# Mutating an antibody Fv against a Nakamurella DUF3263 protein

The target is a DUF3263 domain-containing protein from Nakamurella.

Target sequence: MSTTQHRSIRDRMAARRAQQQHRQSLEQELASFATPAERLELELILSRYPDEKTAEVRDILSRQQVQAA

Starting Fv, with each chain numbered sequentially: VH: QVQLVQSGAEVKKPGSSVKVSCKASGGTFSKEAISWVRQAPGQGLEWMGGIIILRSYTNYAQKFQGRVTITADESTSTAYMELSSLRSEDTAVYYCARVLLELDFERRRITRAIDIWGQGTTVTVSS VL: QSALTQPASVSASPGQSITISCTGTSSDIGYRNYVSWYQQHPGKAPKLLIFDVSDRASGVSHRFSGSKSGNTASLTISGLQAEDEADYYCASLARDARWVFGTGTKVTVL

Predicted starting complex, target first:
Amino acid sequence: MSTTQHRSIRDRMAARRAQQQHRQSLEQELASFATPAERLELELILSRYPDEKTAEVRDILSRQQVQAA
Amino acid sequence: QVQLVQSGAEVKKPGSSVKVSCKASGGTFSKEAISWVRQAPGQGLEWMGGIIILRSYTNYAQKFQGRVTITADESTSTAYMELSSLRSEDTAVYYCARVLLELDFERRRITRAIDIWGQGTTVTVSS
Amino acid sequence: QSALTQPASVSASPGQSITISCTGTSSDIGYRNYVSWYQQHPGKAPKLLIFDVSDRASGVSHRFSGSKSGNTASLTISGLQAEDEADYYCASLARDARWVFGTGTKVTVL
């Protein structure tokens, strides 16, 4: 495997770790919206965008509600 | 581009009430959150409370609980703050301000900030 | 909820850098990363400079920067200019969509 291919593999692995860290940070932030006012802030935010642009957020909230049940 | 325009200055006697209006333009009012912040002469900024217009949900600072009422009229895109049982120490400039609530898609996080301010309404309480 | 603690005043000569501290608790500054900074000239409404700890509002000079460590947030103004003479306030979101402001800092350009 060439030195260029090794750099490309390392770059892709670093990108995956960064994406996982961003997702985990977003999950923690969304979980902190626990009070009625904070949940309404989320509803207001989501109401401003098409559903496809907010799919990740909606997926996280859905999974958190199932886990809390 | 949300803009907030407030009602004019008021002079009030102790024990009375004042109701300040805040007319919004340039956005979708029902999807906004409005805060009220006051500033006594020579003093700092003090958060009084706010409203999430979507469900008319209000939240008040404990200091003002029982004296402040925040409302909104969607038909006129206007928020209101009413302060009752006025005292001389209620003399201040009263601001309405929009709370920015957005999803930052690039960083995948929530943004929350008081960002757009009305021009302020001076309320003077004197005998 | 107690106001966030700021120094009452800070002064420096043009071209110098200053830093304004804003100290709160784990219930506000230390709770989440929703810290804002405002500039207020006499007789004017506050103007947003920094939000989300370190993000500059649109049109705000790169001379303004924000940071946070633990329960203390900081605003740094580099290359101080005469028009930077104003009052500066921090604000932090606390739980339940409540906001708390700092005590304010008067910046004087010598």

All structures and binding effects here, however plausible, are computed rather than measured.

## Variant 1

The mutations are heavy-chain K31E + L54I + R108F and light-chain D96N. K31 hydrogen-bonds to target S47 and R48, L54 rests against target E43 and L44, R108 engages target Q19 and E56, and D96 bonds to target T35 and E38.

Predicted binding worsens, so the starting design stays. F108 finds target H22, S25 and L26, but the polar bonds at heavy-chain 31 and 108 and light-chain 96 vanish, probably outweighing that gain.

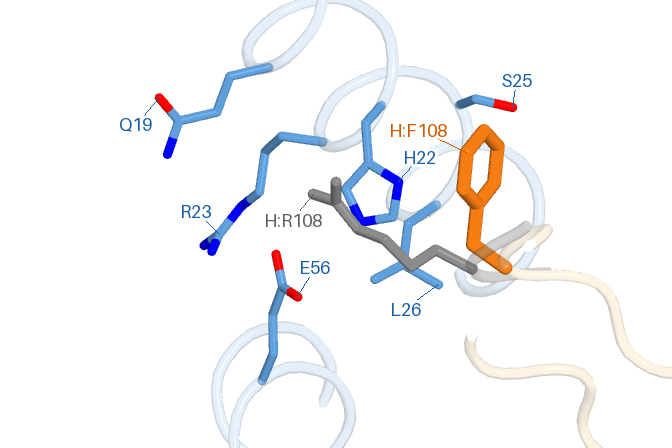
Heavy-chain R108F near target Q19, H22, L26 and E56, with the old side chain gray, the new one orange and target residues blue. Here and below, any dashes link polar atoms that lie close in one sampled model; the description keeps to bonds found in a majority of the models.

## Variant 2

Next is heavy-chain F105S with light-chain A97I. F105 lies against target Y49 and K53, while A97 only grazes target A37, E38 and E41.

The binder is predicted to bind less strongly, and both mutations are dropped. I97 meets its three neighbours more fully, but S105 loses contact. Serine probably cannot replace the surface an aromatic ring buries.

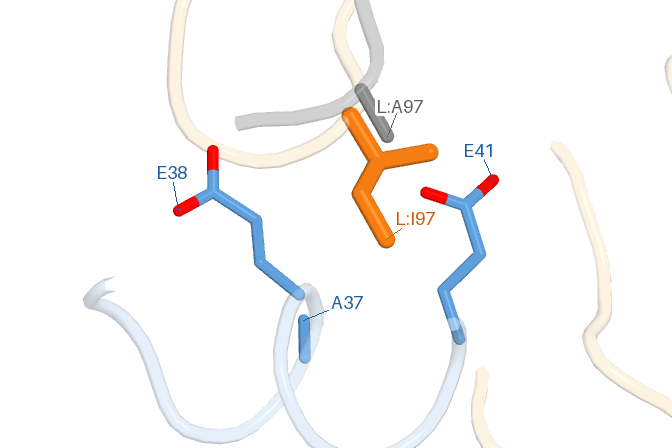
Light-chain A97I beside target A37, E38 and E41.

## Variant 3

This variant pairs heavy-chain R55Y with light-chain D96G. R55 touches target L40 and forms a salt bridge with target E43; D96 bonds to target T35 and, through its backbone, target E38.

Computed binding comes out stronger, making this the best design so far. Y55 covers target L40, E43 and L44. G96 keeps the backbone bond, and light-chain R32 gains a salt bridge to target E38. Removing an acid near E38 may help, though neither mutation is isolated.

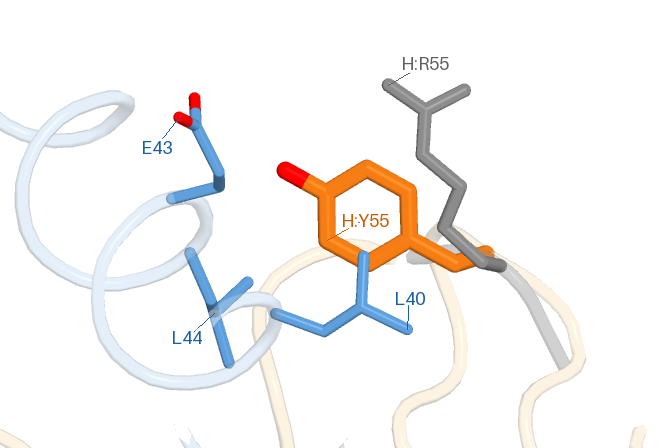
Heavy-chain R55Y beside target L40, E43 and L44.

## Variant 4

Heavy-chain E32R + I110L accompany light-chain R32K + G96S. E32 brushes target R48, and I110 nestles among target E29, F33 and I45. Light-chain R32 engages target S32 and E38, and G96 also bonds to E38.

The variant likely ranks far below the best design so far and is discarded. No reliable bound arrangement emerges, so contacts cannot explain the drop.

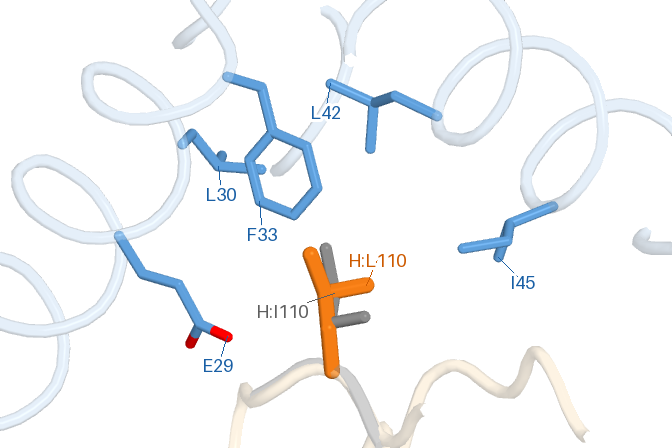
Heavy-chain I110L with target E29, F33 and I45.

## Variant 5

In light-chain Y34W + G96R, the original tyrosine hydrogen-bonds to target E29 and touches target F33, and the glycine bonds to target E38.

The predicted verdict is worse binding, and neither mutation stays. R96 keeps the backbone bond and reaches target T35. W34 retains the packing but loses the bond to E29, suggesting that tyrosine's hydroxyl matters.

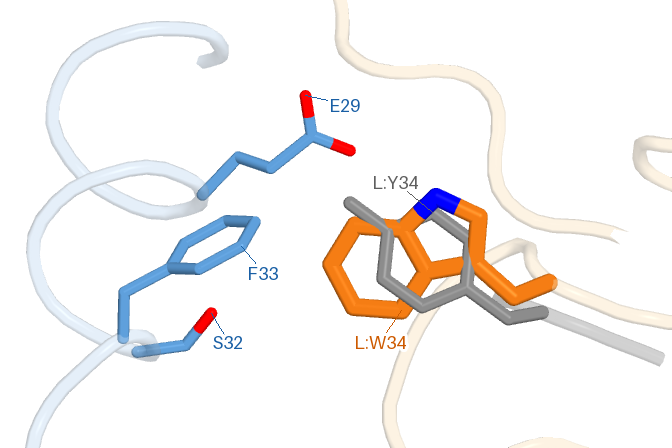
Light-chain Y34W near target E29, S32 and F33.

## Variant 6

Heavy-chain L101T + E102W alters neighbours in CDR-H3. L101 contacts target E41 and I45 and bonds through its backbone to target R48. E102 skims target I45, R48 and Y49.

Bearing these mutations, the binder is expected to hold less tightly, so they are dropped. T101 keeps only I45, and W102 makes little contact. Threonine may be too short to fill leucine's place.

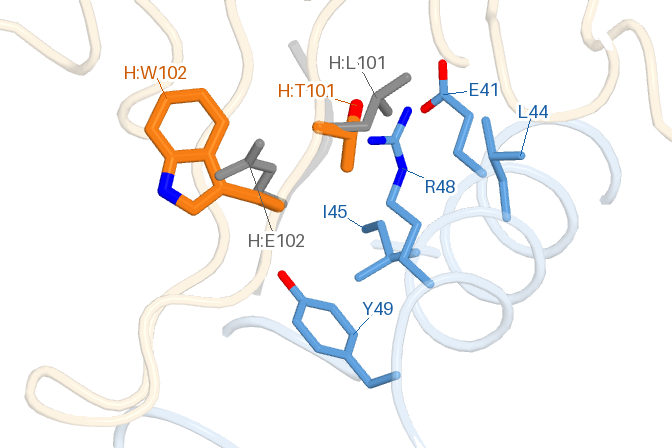
Heavy-chain L101T + E102W near target E41, I45, R48 and Y49.

## Variant 7

Here the mutations are heavy-chain K31R + I52F + Y55R + L103I. On the target, K31 bonds to S47 and R48, I52 touches L40, E41 and L44, Y55 covers L40, E43 and L44, and L103 meets Y49 and V57.

Predicted binding comes out about equal, and the best design so far stands. R31 preserves both bonds, R55 regains its salt bridge, F52 loses target L40, and I103 trades target V57 for I45. Gains and losses may cancel.

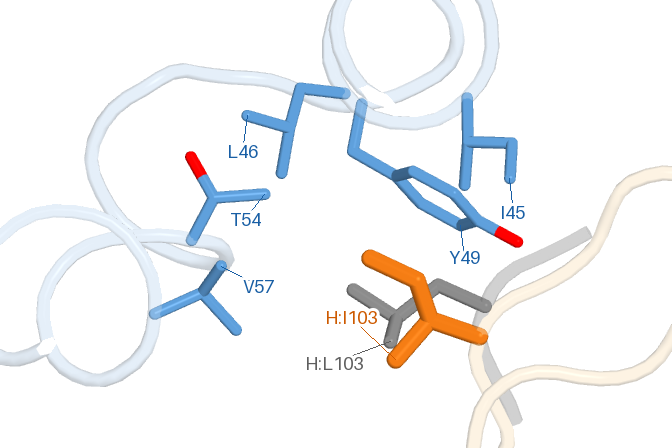
Heavy-chain L103I near target I45, Y49 and V57.

## Variant 8

Heavy-chain E102D + L103F changes a glutamate that only skims the target and a leucine lying against target Y49 and V57.

This variant likely ranks higher and becomes the best design so far. D102 forms a salt bridge with target R48 and a hydrogen bond with target Y49, while F103 spans target L26 and V57. The shorter acid seems better placed, and the ring reaches more hydrophobic surface; either could drive the gain.

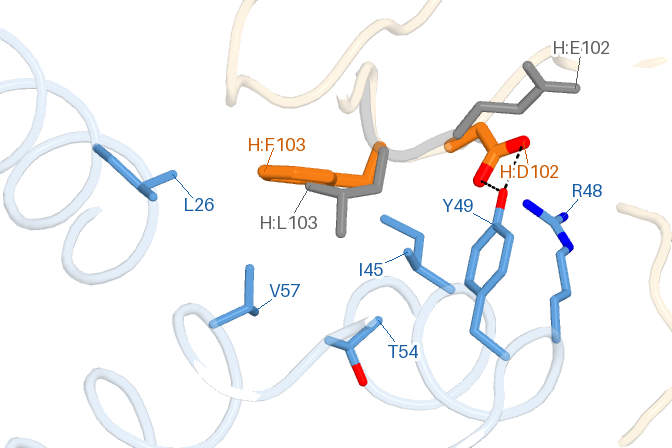
Heavy-chain E102D + L103F near target L26, R48, Y49 and V57.

## Variant 9

Heavy-chain F105Y with light-chain Y31F adds one hydroxyl and removes another. F105 contacts target Y49, K53 and T54; Y31 hydrogen-bonds to the backbone of target S32.

Predicted binding worsens sharply, and both are rejected. Y105 bonds to the backbone of target K53 but loses T54, F31 keeps only packing, and heavy-chain R112 leaves target F33. These modest shifts do not readily explain so large a drop.

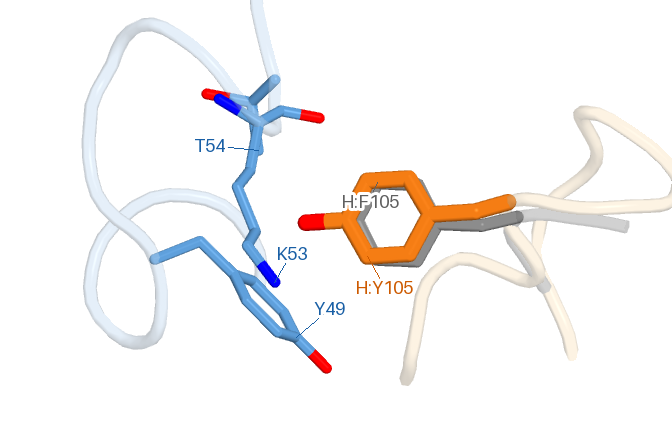
Heavy-chain F105Y beside target Y49, K53 and T54.

## Variant 10

Heavy-chain T28I + F103Y + A113V join light-chain L93V. Only F103 consistently touches the target, at L26 and V57.

The binder is predicted to bind more strongly, and all four carry forward. Y103 keeps the same partners, and the other three remain out of contact. Heavy-chain I110 gains target L42, and heavy-chain R112 gains a salt bridge to target E38, perhaps through subtle loop repositioning.

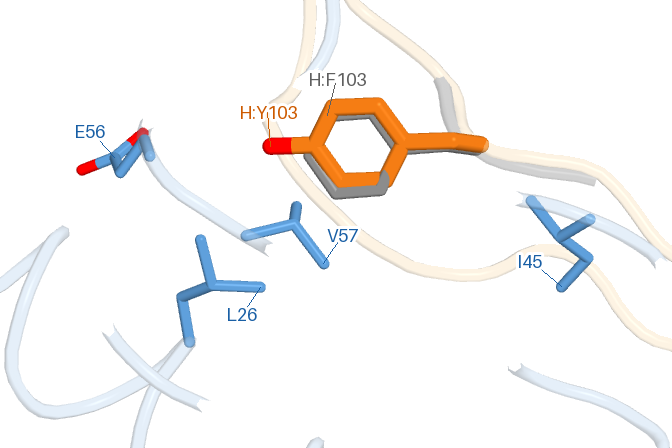
Heavy-chain F103Y near target L26 and V57.

## Variant 11

Heavy-chain Y57N + F105A come with light-chain A94S + G96Q. Y57 covers target A37 and L40, and F105 covers target Y49, K53 and T54. A94 grazes target E38, to which G96 bonds.

Computed binding comes out weaker, so none is kept. N57 retains only L40, A105 loses contact, Q96 loses the backbone bond, and S94 changes little. Removing two aromatic rings plausibly costs too much packing.

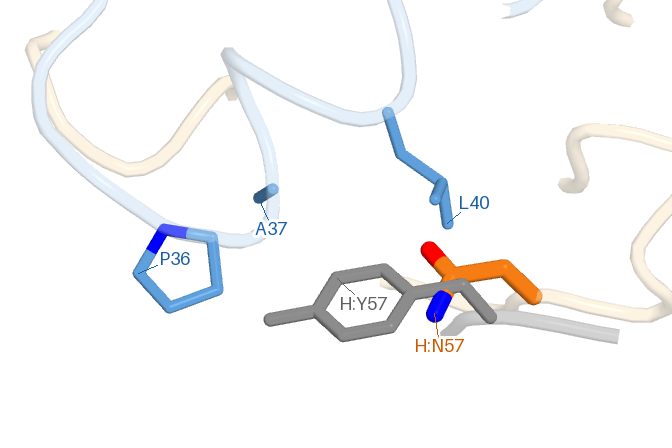
Heavy-chain Y57N near target P36, A37 and L40.

## Variant 12

Heavy-chain Y55R is combined with light-chain R32N + G96H + A97H. On the target, Y55 covers L40, E43 and L44, R32 touches S32, G96 bonds to E38, and A97 grazes A37, E38 and E41.

The variant likely ranks alongside the best design so far, which stays. N32 loses contact, but R55 pairs with target E43, H96 keeps the backbone bond, and H97 hydrogen-bonds to target E41. These polar contacts may offset the losses.

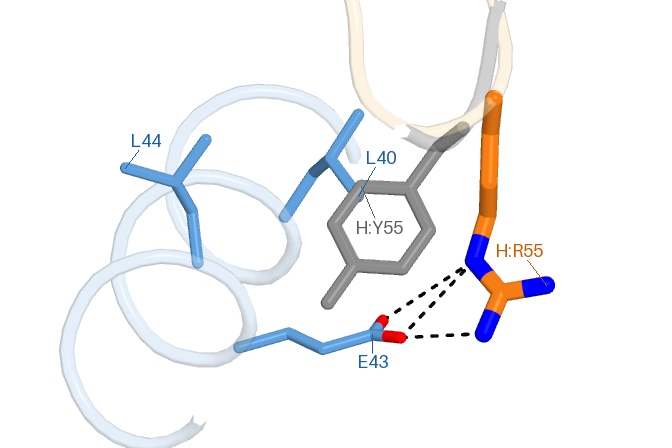
Heavy-chain Y55R beside target L40, E43 and L44.

## Variant 13

The mutations are heavy-chain K31L + Y57R + L101R and light-chain Y31I. On the target, K31 bonds to S47 and R48, Y57 covers A37 and L40, L101 meets E41, I45 and R48, and Y31 touches S32.

Predicted binding worsens greatly, and the set is discarded. L31 loses its hydrogen bonds, R57 loses L40, and I31 loses contact. R101 pairs with target E41 but sits near target R48, where like charges may repel.

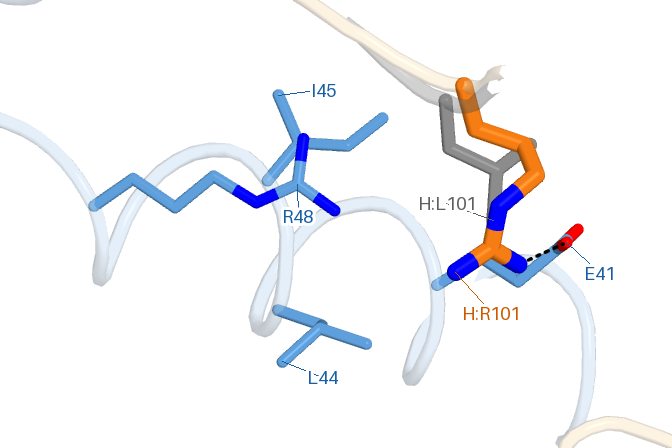
Heavy-chain L101R near target E41, I45 and R48.

## Variant 14

Heavy-chain L101R + R112D accompany light-chain Y31R + Y34D. L101 and Y31 start with the contacts just described. R112 bridges to target E38 and E41, Y34 bonds to target E29, and both touch target F33.

The binder is expected to bind less strongly, so nothing carries forward. R101 and R31 form salt bridges with target E41 and E38, respectively, but both aspartates lose contact. Short acids probably suit this glutamate-rich surface poorly.

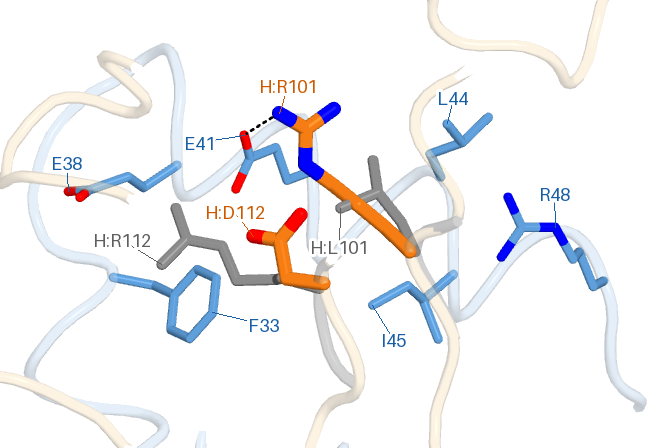
Heavy-chain L101R + R112D near target F33, E38, E41 and R48.

## Variant 15

Heavy-chain Y55R is paired with light-chain Y31F. Y55 covers target L40, E43 and L44 and bonds to the backbone of E43; Y31 touches target S32.

Predicted binding comes out about equal, leaving the best design so far unchanged. R55 keeps L40 and forms a salt bridge with E43, while F31 still meets S32. Both seem tolerated, which points toward heavy-chain F105Y as the liability in variant 9, although the backgrounds differ.

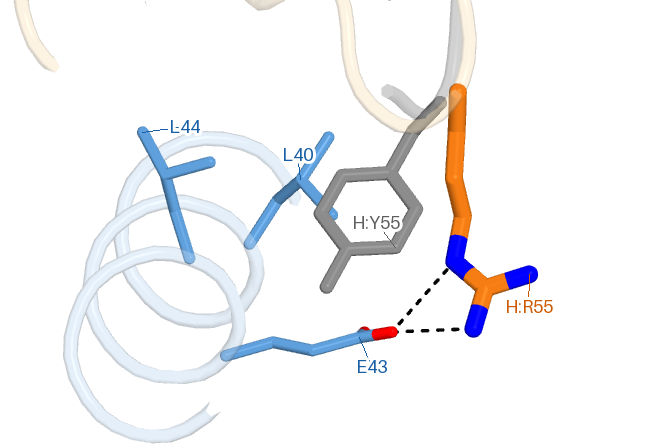
Heavy-chain Y55R with target L40, E43 and L44.

## The final design

Variant 10 is the overall best, predicted to bind far better than the start. It carries heavy-chain T28I + R55Y + E102D + L103Y + A113V and light-chain L93V + D96G.

Final sequence: VH: QVQLVQSGAEVKKPGSSVKVSCKASGGIFSKEAISWVRQAPGQGLEWMGGIIILYSYTNYAQKFQGRVTITADESTSTAYMELSSLRSEDTAVYYCARVLLDYDFERRRITRVIDIWGQGTTVTVSS VL: QSALTQPASVSASPGQSITISCTGTSSDIGYRNYVSWYQQHPGKAPKLLIFDVSDRASGVSHRFSGSKSGNTASLTISGLQAEDEADYYCASVARGARWVFGTGTKVTVL

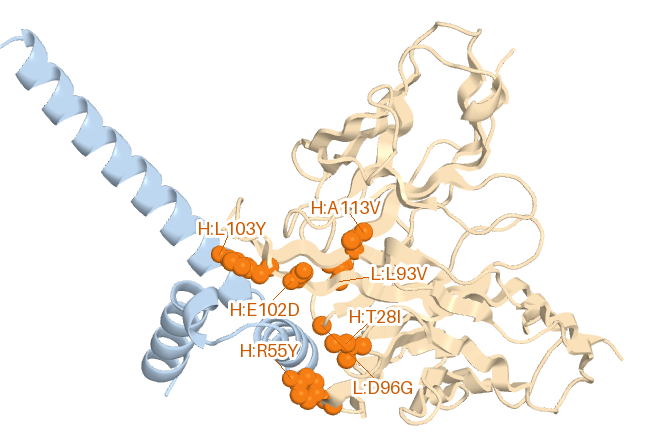
The final complex, with the target pale blue, the binder pale orange and side chains that differ from the start as orange spheres.

## What this target wants

The predictions favor hydrophobic and aromatic coverage, though mutations came in groups and individual preferences remain inferences. On the heavy chain, I52 and Y57 cover target L40, L101 and I110 meet target I45, an aromatic ring at 103 spans target L26 and V57, and F105 lies against target Y49, K53 and T54.

Polar partners complete the modelled interface. Heavy-chain D102 pairs with target R48, heavy-chain R108 with target E56, and heavy-chain R112 with target E38 and E41. Light-chain Y34 bonds to target E29, and light-chain G96 offers its backbone to target E38. The heavy chain appears to accept lysine or arginine at 31, beside target S47, and tyrosine or arginine at 55, beside target E43.

The predictions discourage shrinking or hydroxylating heavy-chain F105, replacing heavy-chain L101 with threonine or arginine, losing the hydrogen bonds of heavy-chain K31 or light-chain Y34, and placing acids against target E29, E38 and E41.